The target is a PadR family transcriptional regulator from Virgisporangium.

Target sequence: MQCVDATQLLKGVLDLAVLAALRHDDGYGYDILRRLRTAGLEDVGDASVYGTLRRLFQAGYLTTYVVPSDEGPHRKYYALNAAGRVHLDRSSKVWRGFVSTMDQLLDERGITA

Starting antibody Fv, with heavy and light chains each numbered sequentially: VH: QVQLQESGPGLVKPSQTLSLTCTVSGGSSSNSIDLWSWIRQPPGKGLEWIGVIADGTYTYYSPSLKSRVSISWDTSKNQFSLKLSSVTPADTAVYYCARGDAEIFPDAFEYWGQGTMVTVSS VL: QSALTQPPSVSGTPGQSVTISCAGANNDIGLYSYVSWYQQLPGTAPKLMIYKDSNRPSGIPDRFSGSKSGNTASLTISGLQAEDEADYYCASIPRGNDVVFGTGTKLTVL

Here is the predicted structure of the unmutated complex.
Amino acid sequence: MQCVDATQLLKGVLDLAVLAALRHDDGYGYDILRRLRTAGLEDVGDASVYGTLRRLFQAGYLTTYVVPSDEGPHRKYYALNAAGRVHLDRSSKVWRGFVSTMDQLLDERGITA
Amino acid sequence: QVQLQESGPGLVKPSQTLSLTCTVSGGSSSNSIDLWSWIRQPPGKGLEWIGVIADGTYTYYSPSLKSRVSISWDTSKNQFSLKLSSVTPADTAVYYCARGDAEIFPDAFEYWGQGTMVTVSS
Amino acid sequence: QSALTQPPSVSGTPGQSVTISCAGANNDIGLYSYVSWYQQLPGTAPKLMIYKDSNRPSGIPDRFSGSKSGNTASLTISGLQAEDEADYYCASIPRGNDVVFGTGTKLTVL
Repeated sequence: MQCVDATQLLKGVLDLAVLAALRHDDGYGYDILRRLRTAGLEDVGDASVYGTLRRLFQAGYLTTYVVPSDEGPHRKYYALNAAGRVHLDRSSKVWRGFVSTMDQLLDERGITA
Repeated sequence: QVQLQESGPGLVKPSQTLSLTCTVSGGSSSNSIDLWSWIRQPPGKGLEWIGVIADGTYTYYSPSLKSRVSISWDTSKNQFSLKLSSVTPADTAVYYCARGDAEIFPDAFEYWGQGTMVTVSS
Repeated sequence: QSALTQPPSVSGTPGQSVTISCAGANNDIGLYSYVSWYQQLPGTAPKLMIYKDSNRPSGIPDRFSGSKSGNTASLTISGLQAEDEADYYCASIPRGNDVVFGTGTKLTVL
């Protein structure tokens, strides 16, 4: 049986994944990509992460700042702002409800939960 | 068609806590994230952002004021409040409340109250 | 820490164009966030004129335009009118969550 890989499921939730990756620590693009891959989203691509960051910034959920470097290029960091934290909380709640519904639908034995 | 109105004492003594309330009226029933801010303007001087509250829980304050400032939301009264502790005459200003929308951008305050003058004096 | 520097005053005559600048504190880093512009008539609350560098809210005349290049944002007022005489402020979020207003510019219409 051919399984759907996680990349197809991710197409609907990449905004949420990137917001979650920024919850505790600011990050620059490569750092955020690495956090997502380490968490198990191994096939997420550079262009998808950078496009998501730009979209979230333009939507008012992120702030950016540049850290000067003596020995390399300046790095552009992304951080959640107040609106971004609200959006993460609301989106997380919607996601958890969706997961619960899907788990019930996929459970063929029926339940009382 | 949101309307904002500041209220509170116009005179506060040094070392006391300045306490202001912004009453929100008019339509607002969207899923957008409203950003409720306080801004002040000393007489004859420029605008200074004080802080913001989003969704009644997440607050951010200007670094120069954050040790003395608290912003809170009261859902039952559709109001948000500013408390500024240990005031000095340097805190004399017109105080504005303002509303932004994350979808516009967090520094874009589309709706403002009329402002209330607060004088800090003995 | 961050500051947005504006000229203290500018002037023009009716029908001319004027430009008000807003410069970030560190030219090497630049302005990476969007810039908003506010008009403040005497004795009134500020009014949002421009957001996200160049967008006008509904009801703002198109003779008000915004732009940004490098470390400098600009508000241009074309077809200057007497009622444009006011104080103008830029605003941005140059770092973190902190909204920073510019130093302000008094526009005089001669």

All structures and binding outcomes here are computational predictions, and none has been measured.

## Trial 1: heavy 55

The sequence containing D to R at heavy position 55 is predicted to bind the target far more loosely. Heavy D55, in CDR-H2, rests against target V86 and forms a salt bridge with target R90. Arginine reverses the charge, which probably turns that attraction into repulsion, though the variant has no reliable pose to confirm this.

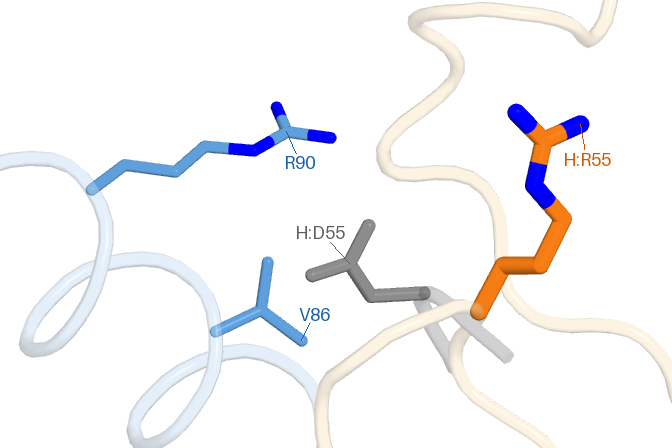
D to R at heavy 55, overlaid on the earlier pose near target V86 and R90, with the old side chain gray, the new one orange and target residues blue. Throughout, dashed lines are the polar contacts of just the one model drawn; only those that persist from model to model count as bonds in the text.

## Trial 2: heavy 55

Trying D to W at heavy position 55 makes predicted binding drop sharply, again without a dependable pose. Tryptophan is neutral, so repulsion cannot explain both results. Both replacements give up the salt bridge and add bulk, suggesting that a short, acidic side chain suits this spot.

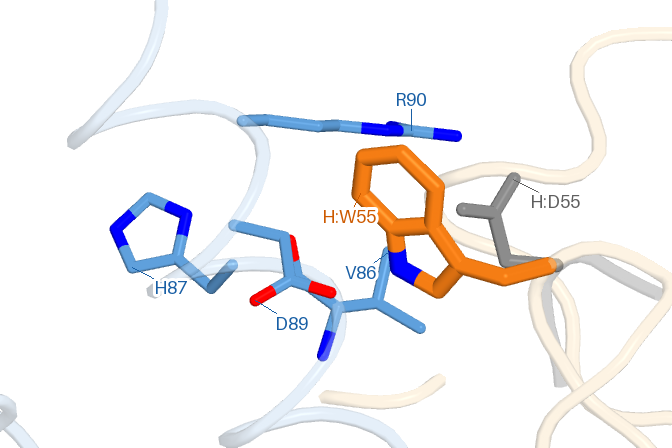
D to W at heavy 55, overlaid on the earlier pose near target V86, H87, D89 and R90.

## Trial 3: heavy 54 and 102

With A to W at heavy position 54 and A to L at heavy position 102, the modelled association deteriorates greatly. Heavy A54 sits against target A82, while heavy A102, in CDR-H3, only grazes target A59, G60, Y61 and A83. No convincing complex emerges. Crowding is plausible, but either mutation could be responsible.

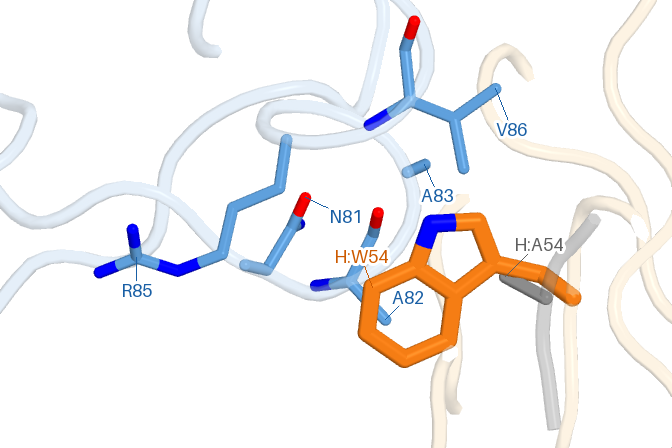
A to W at heavy 54, overlaid on the earlier pose near target A82, R85 and V86.

## Trial 4: light 33

The sequence containing S to N at light position 33 is predicted to bind more tightly and becomes the running best. The serine, in CDR-L1, merely brushes target F57. Asparagine lies against target T63 and hydrogen bonds to both the backbone and side chain of target T64. Its longer reach and its amide, both donor and acceptor, seem well suited to this polar strand. Nearby, light I93 gains packing on target T63, and light N97 gains hydrogen bonds to target T63 and the L80 backbone.

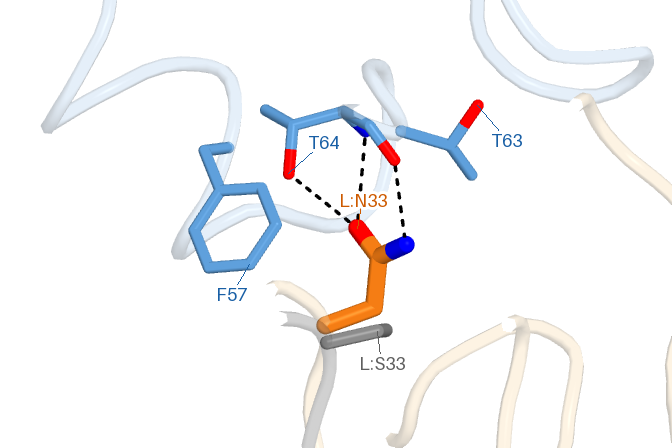
S to N at light 33, with target F57, T63 and T64.

## Trial 5: heavy 52 and light 34

Trying V to E at heavy position 52 with Y to E at light position 34 sends predicted binding steeply down. Heavy V52 has no consistent target contact, whereas light Y34 lies against target F57 and Q58. The variant cannot be placed reliably. Trading a ring for a charge beside F57 may be costly, but the heavy mutation could also disturb the antibody itself.

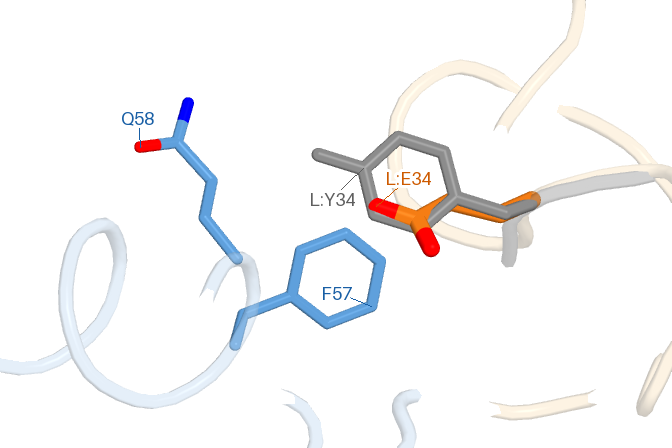
Y to E at light 34, overlaid on the earlier pose near target F57 and Q58.

## Trial 6: heavy 54

With A to K at heavy position 54, the modelled association weakens greatly, leaving no trustworthy pose. This time the position changes alone. The alanine methyl meets target A82 on a helix, and the poor results with both lysine and tryptophan suggest that a large side chain is hard to accommodate here.

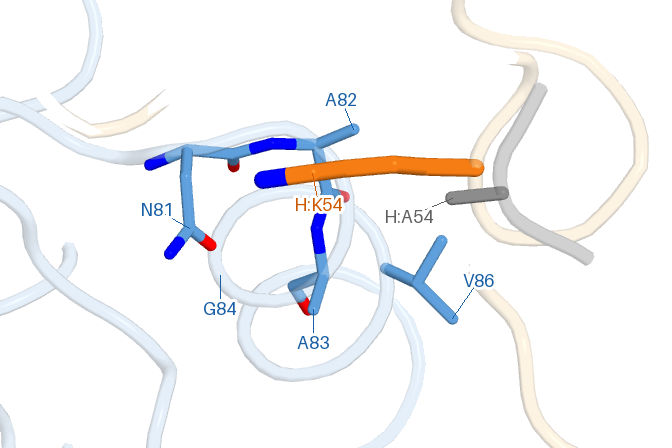
A to K at heavy 54, overlaid on the earlier pose near target N81, A82, A83 and V86.

## Trial 7: heavy 57 and light 34

The sequence containing T to R at heavy position 57 and Y to F at light position 34 is predicted to bind more tightly, and both mutations join the running best. Heavy T57 hardly reaches target V86, while arginine forms a salt bridge with target D89. Heavy D55 now also lies near D89, a like-charge pairing that the arginine may offset. Light F34 keeps the packing on target F57 and Q58, so the hydroxyl looks dispensable. The salt bridge is an appealing explanation, but neither mutation is tested alone.

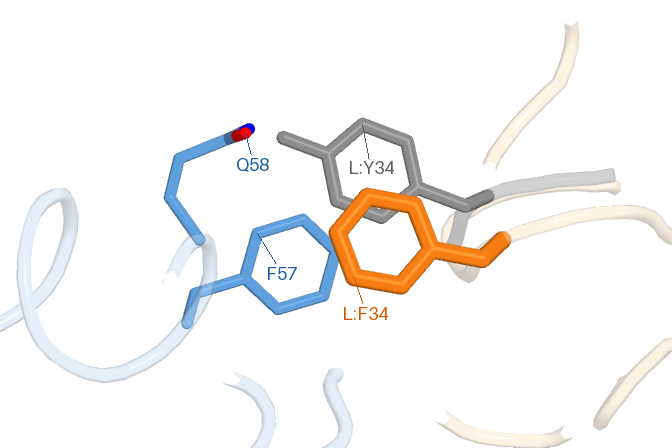
Y to F at light 34, with target F57 and Q58.

## Trial 8: light 34 and 93

Trying F to I at light position 34 with I to V at light position 93 lowers predicted binding. Light I34 still meets target F57 but loses Q58, while light V93, in CDR-L3, keeps the contact with target T63. A flat ring may span F57 and Q58 better than a branched chain, although the shorter residue at 93 could contribute.

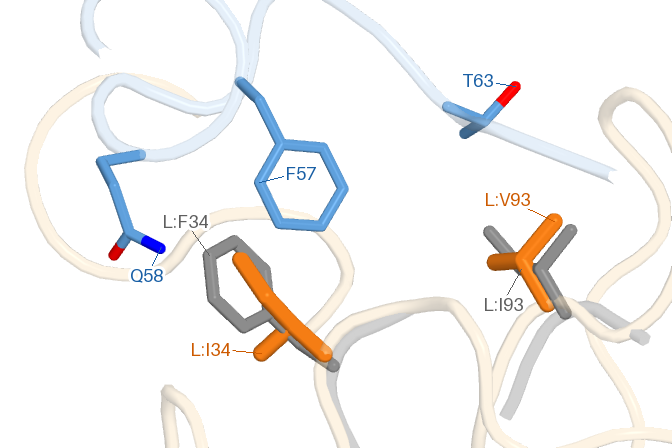
F to I at light 34 and I to V at light 93, with target F57, Q58 and T63.

## Trial 9: heavy 32 and 60

With S to G at heavy position 32 and Y to W at heavy position 60, the modelled association deteriorates. Heavy S32 hydrogen bonds through its backbone to target R90, which glycine scarcely contacts. Heavy Y60 packs against target N81 and A82 and hydrogen bonds to R85 and the L80 backbone; tryptophan retains only the N81 packing. CDR-H3 contacts also rearrange. Hydrogen bonds vanish at both mutated sites, so either could account for the decline.

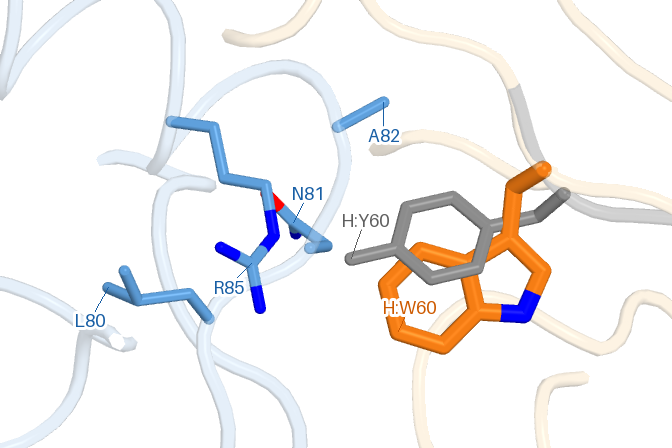
Y to W at heavy 60, with target L80, N81, A82 and R85.

## Trial 10: heavy 60 and light 95

The sequence containing Y to N at heavy position 60 and R to A at light position 95 is predicted to bind more loosely. Heavy N60 keeps none of the tyrosine's contacts, while light 95 only skims target Y65 before and after. Light Y32 also loses a backbone hydrogen bond to target T64. Though not isolated, the results at heavy 60 suggest that tyrosine's combination of ring and well-placed hydroxyl matters.

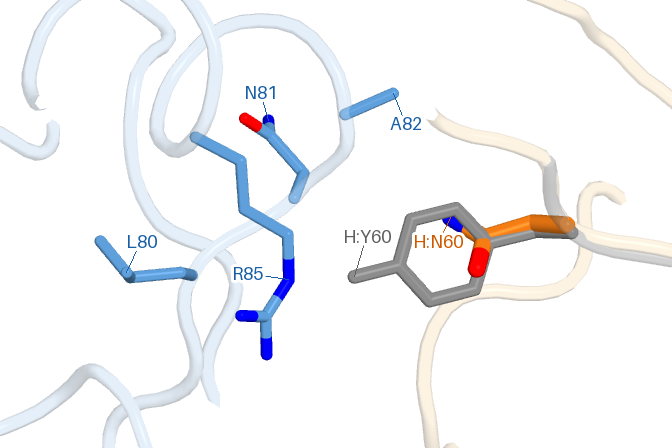
Y to N at heavy 60, with target L80, N81, A82 and R85.

## Trial 11: heavy 35 and 58

Trying L to R at heavy position 35 with Y to I at heavy position 58 cuts predicted binding sharply. Heavy L35 lightly touches target A82 and A83. Heavy Y58 lies along target R85, V86 and D89, hydrogen bonding to D89. The pose shifts, and neither replacement holds a stable contact. A charge beside the alanines, the missing ring, or both may be responsible.

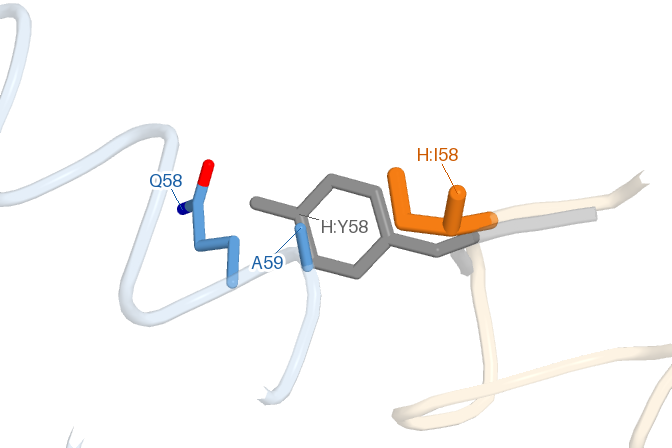
Y to I at heavy 58, with the old binder overlaid on the new pose near target Q58 and A59.

## Trial 12: heavy 32

With S to Y at heavy position 32, the modelled association seems to hold, and the running best is unchanged. Tyrosine keeps the backbone hydrogen bond to target R90, packs against target H87 and R90, and hydrogen bonds to H87. Meanwhile heavy E103 loses its packing on target Y61. Added contacts need not improve a prediction, and these do not clearly explain the tie.

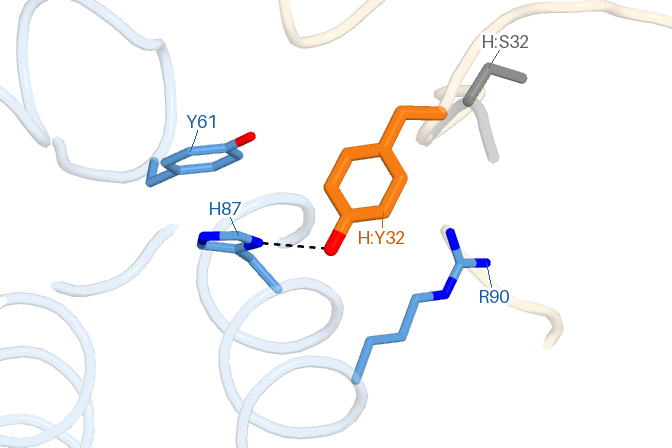
S to Y at heavy 32, with target Y61, H87 and R90.

## Trial 13: heavy 35

The sequence containing L to Y at heavy position 35 is predicted to bind far more loosely. Tyrosine hydrogen bonds to target D89, but in a different pose, so this is no simple addition to the existing interface. As with arginine, a larger, more polar residue probably fits poorly where leucine faces target A82 and A83.

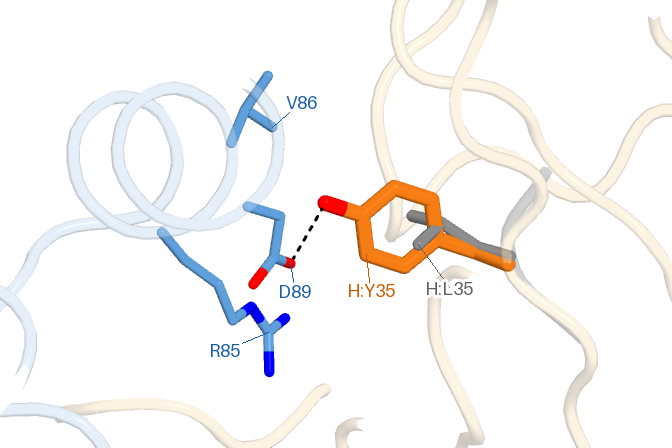
L to Y at heavy 35, with the old binder overlaid on the new pose near target R85, V86 and D89.

## Trial 14: heavy 31 and 54

Trying N to Y at heavy position 31 with A to W at heavy position 54 makes predicted binding fall steeply. Heavy W54 extends its packing from target A82 to R85 and V86. However, heavy 31 and S32 both lose backbone hydrogen bonds to target R90, and heavy I33 moves from target A83 and H87 toward R90. Bulk at 54 may displace CDR-H1, consistent with the earlier results there, though Y31 could also do so.

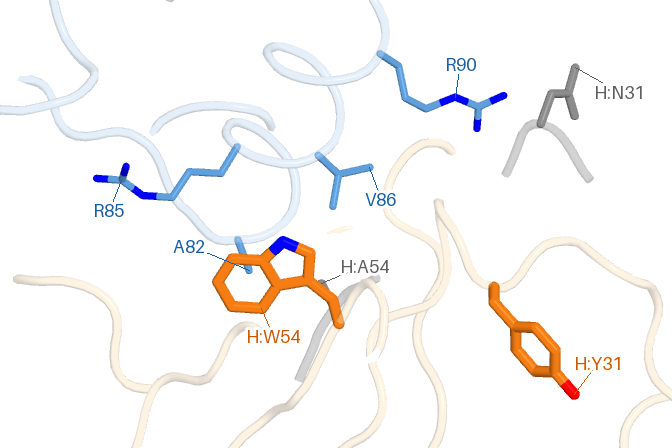
A to W at heavy 54 and N to Y at heavy 31, with target A82, R85, V86 and R90.

## Trial 15: heavy 102 and light 93

With A to V at heavy position 102 and I to E at light position 93, the modelled association improves, and both mutations are kept. Heavy V102 packs against target G60, Y61 and A83, where alanine made only glancing contacts. Light E93 replaces packing on target T63 with a hydrogen bond, and light N33 gains one to T63 too. Heavy E103 and P106 lose contacts with target Y61 and G60, respectively. Snugger filling and better polar pairing may both help, but their shares are unknown.

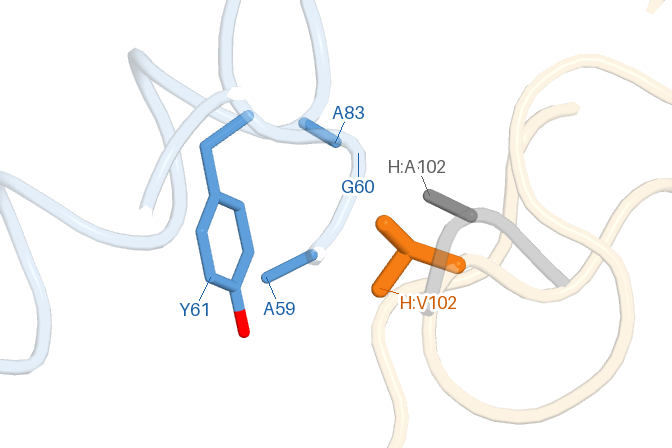
A to V at heavy 102, with target A59, G60, Y61 and A83.

## What the target wants

The best design overall comes from trial 15 and is predicted to bind far better than the start, with a confidently modelled interface. It carries heavy R57 and V102 and light N33, F34 and E93.

Final sequence: VH: QVQLQESGPGLVKPSQTLSLTCTVSGGSSSNSIDLWSWIRQPPGKGLEWIGVIADGRYTYYSPSLKSRVSISWDTSKNQFSLKLSSVTPADTAVYYCARGDVEIFPDAFEYWGQGTMVTVSS VL: QSALTQPPSVSGTPGQSVTISCAGANNDIGLYNFVSWYQQLPGTAPKLMIYKDSNRPSGIPDRFSGSKSGNTASLTISGLQAEDEADYYCASEPRGNDVVFGTGTKLTVL

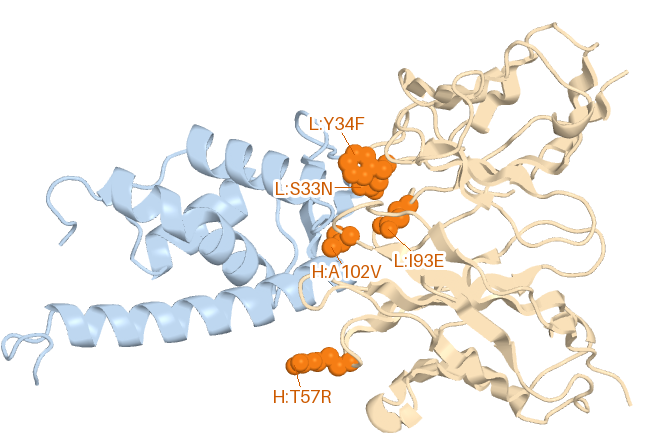
The whole final complex, with the target pale blue, the binder pale orange and side chains that differ from the start as orange spheres.

Along the target helix from A82 to R90, the predictions favor a small residue at heavy 54, aliphatic residues at heavy 33 and 35, and tyrosines at heavy 58 and 60. They favor arginine at heavy 57, facing target D89, and aspartate at heavy 55, although its salt bridge to R90 is absent from the final model. Heavy 32 reaches R90 through its backbone and tolerates serine or tyrosine.

Elsewhere, they favor a compact hydrophobic residue at heavy 102 against target G60, Y61 and A83, and an aromatic ring at light 34 against target F57 and Q58. Target T63 and T64 suit hydrogen-bonding partners at light 33, 93 and 97. Of the retained mutations, only light N33 is supported on its own.

The predictions disfavor large side chains at heavy 35, 54 and 55 and, less certainly because those mutations came in pairs, losing the ring at light 34 or either tyrosine at heavy 58 and 60.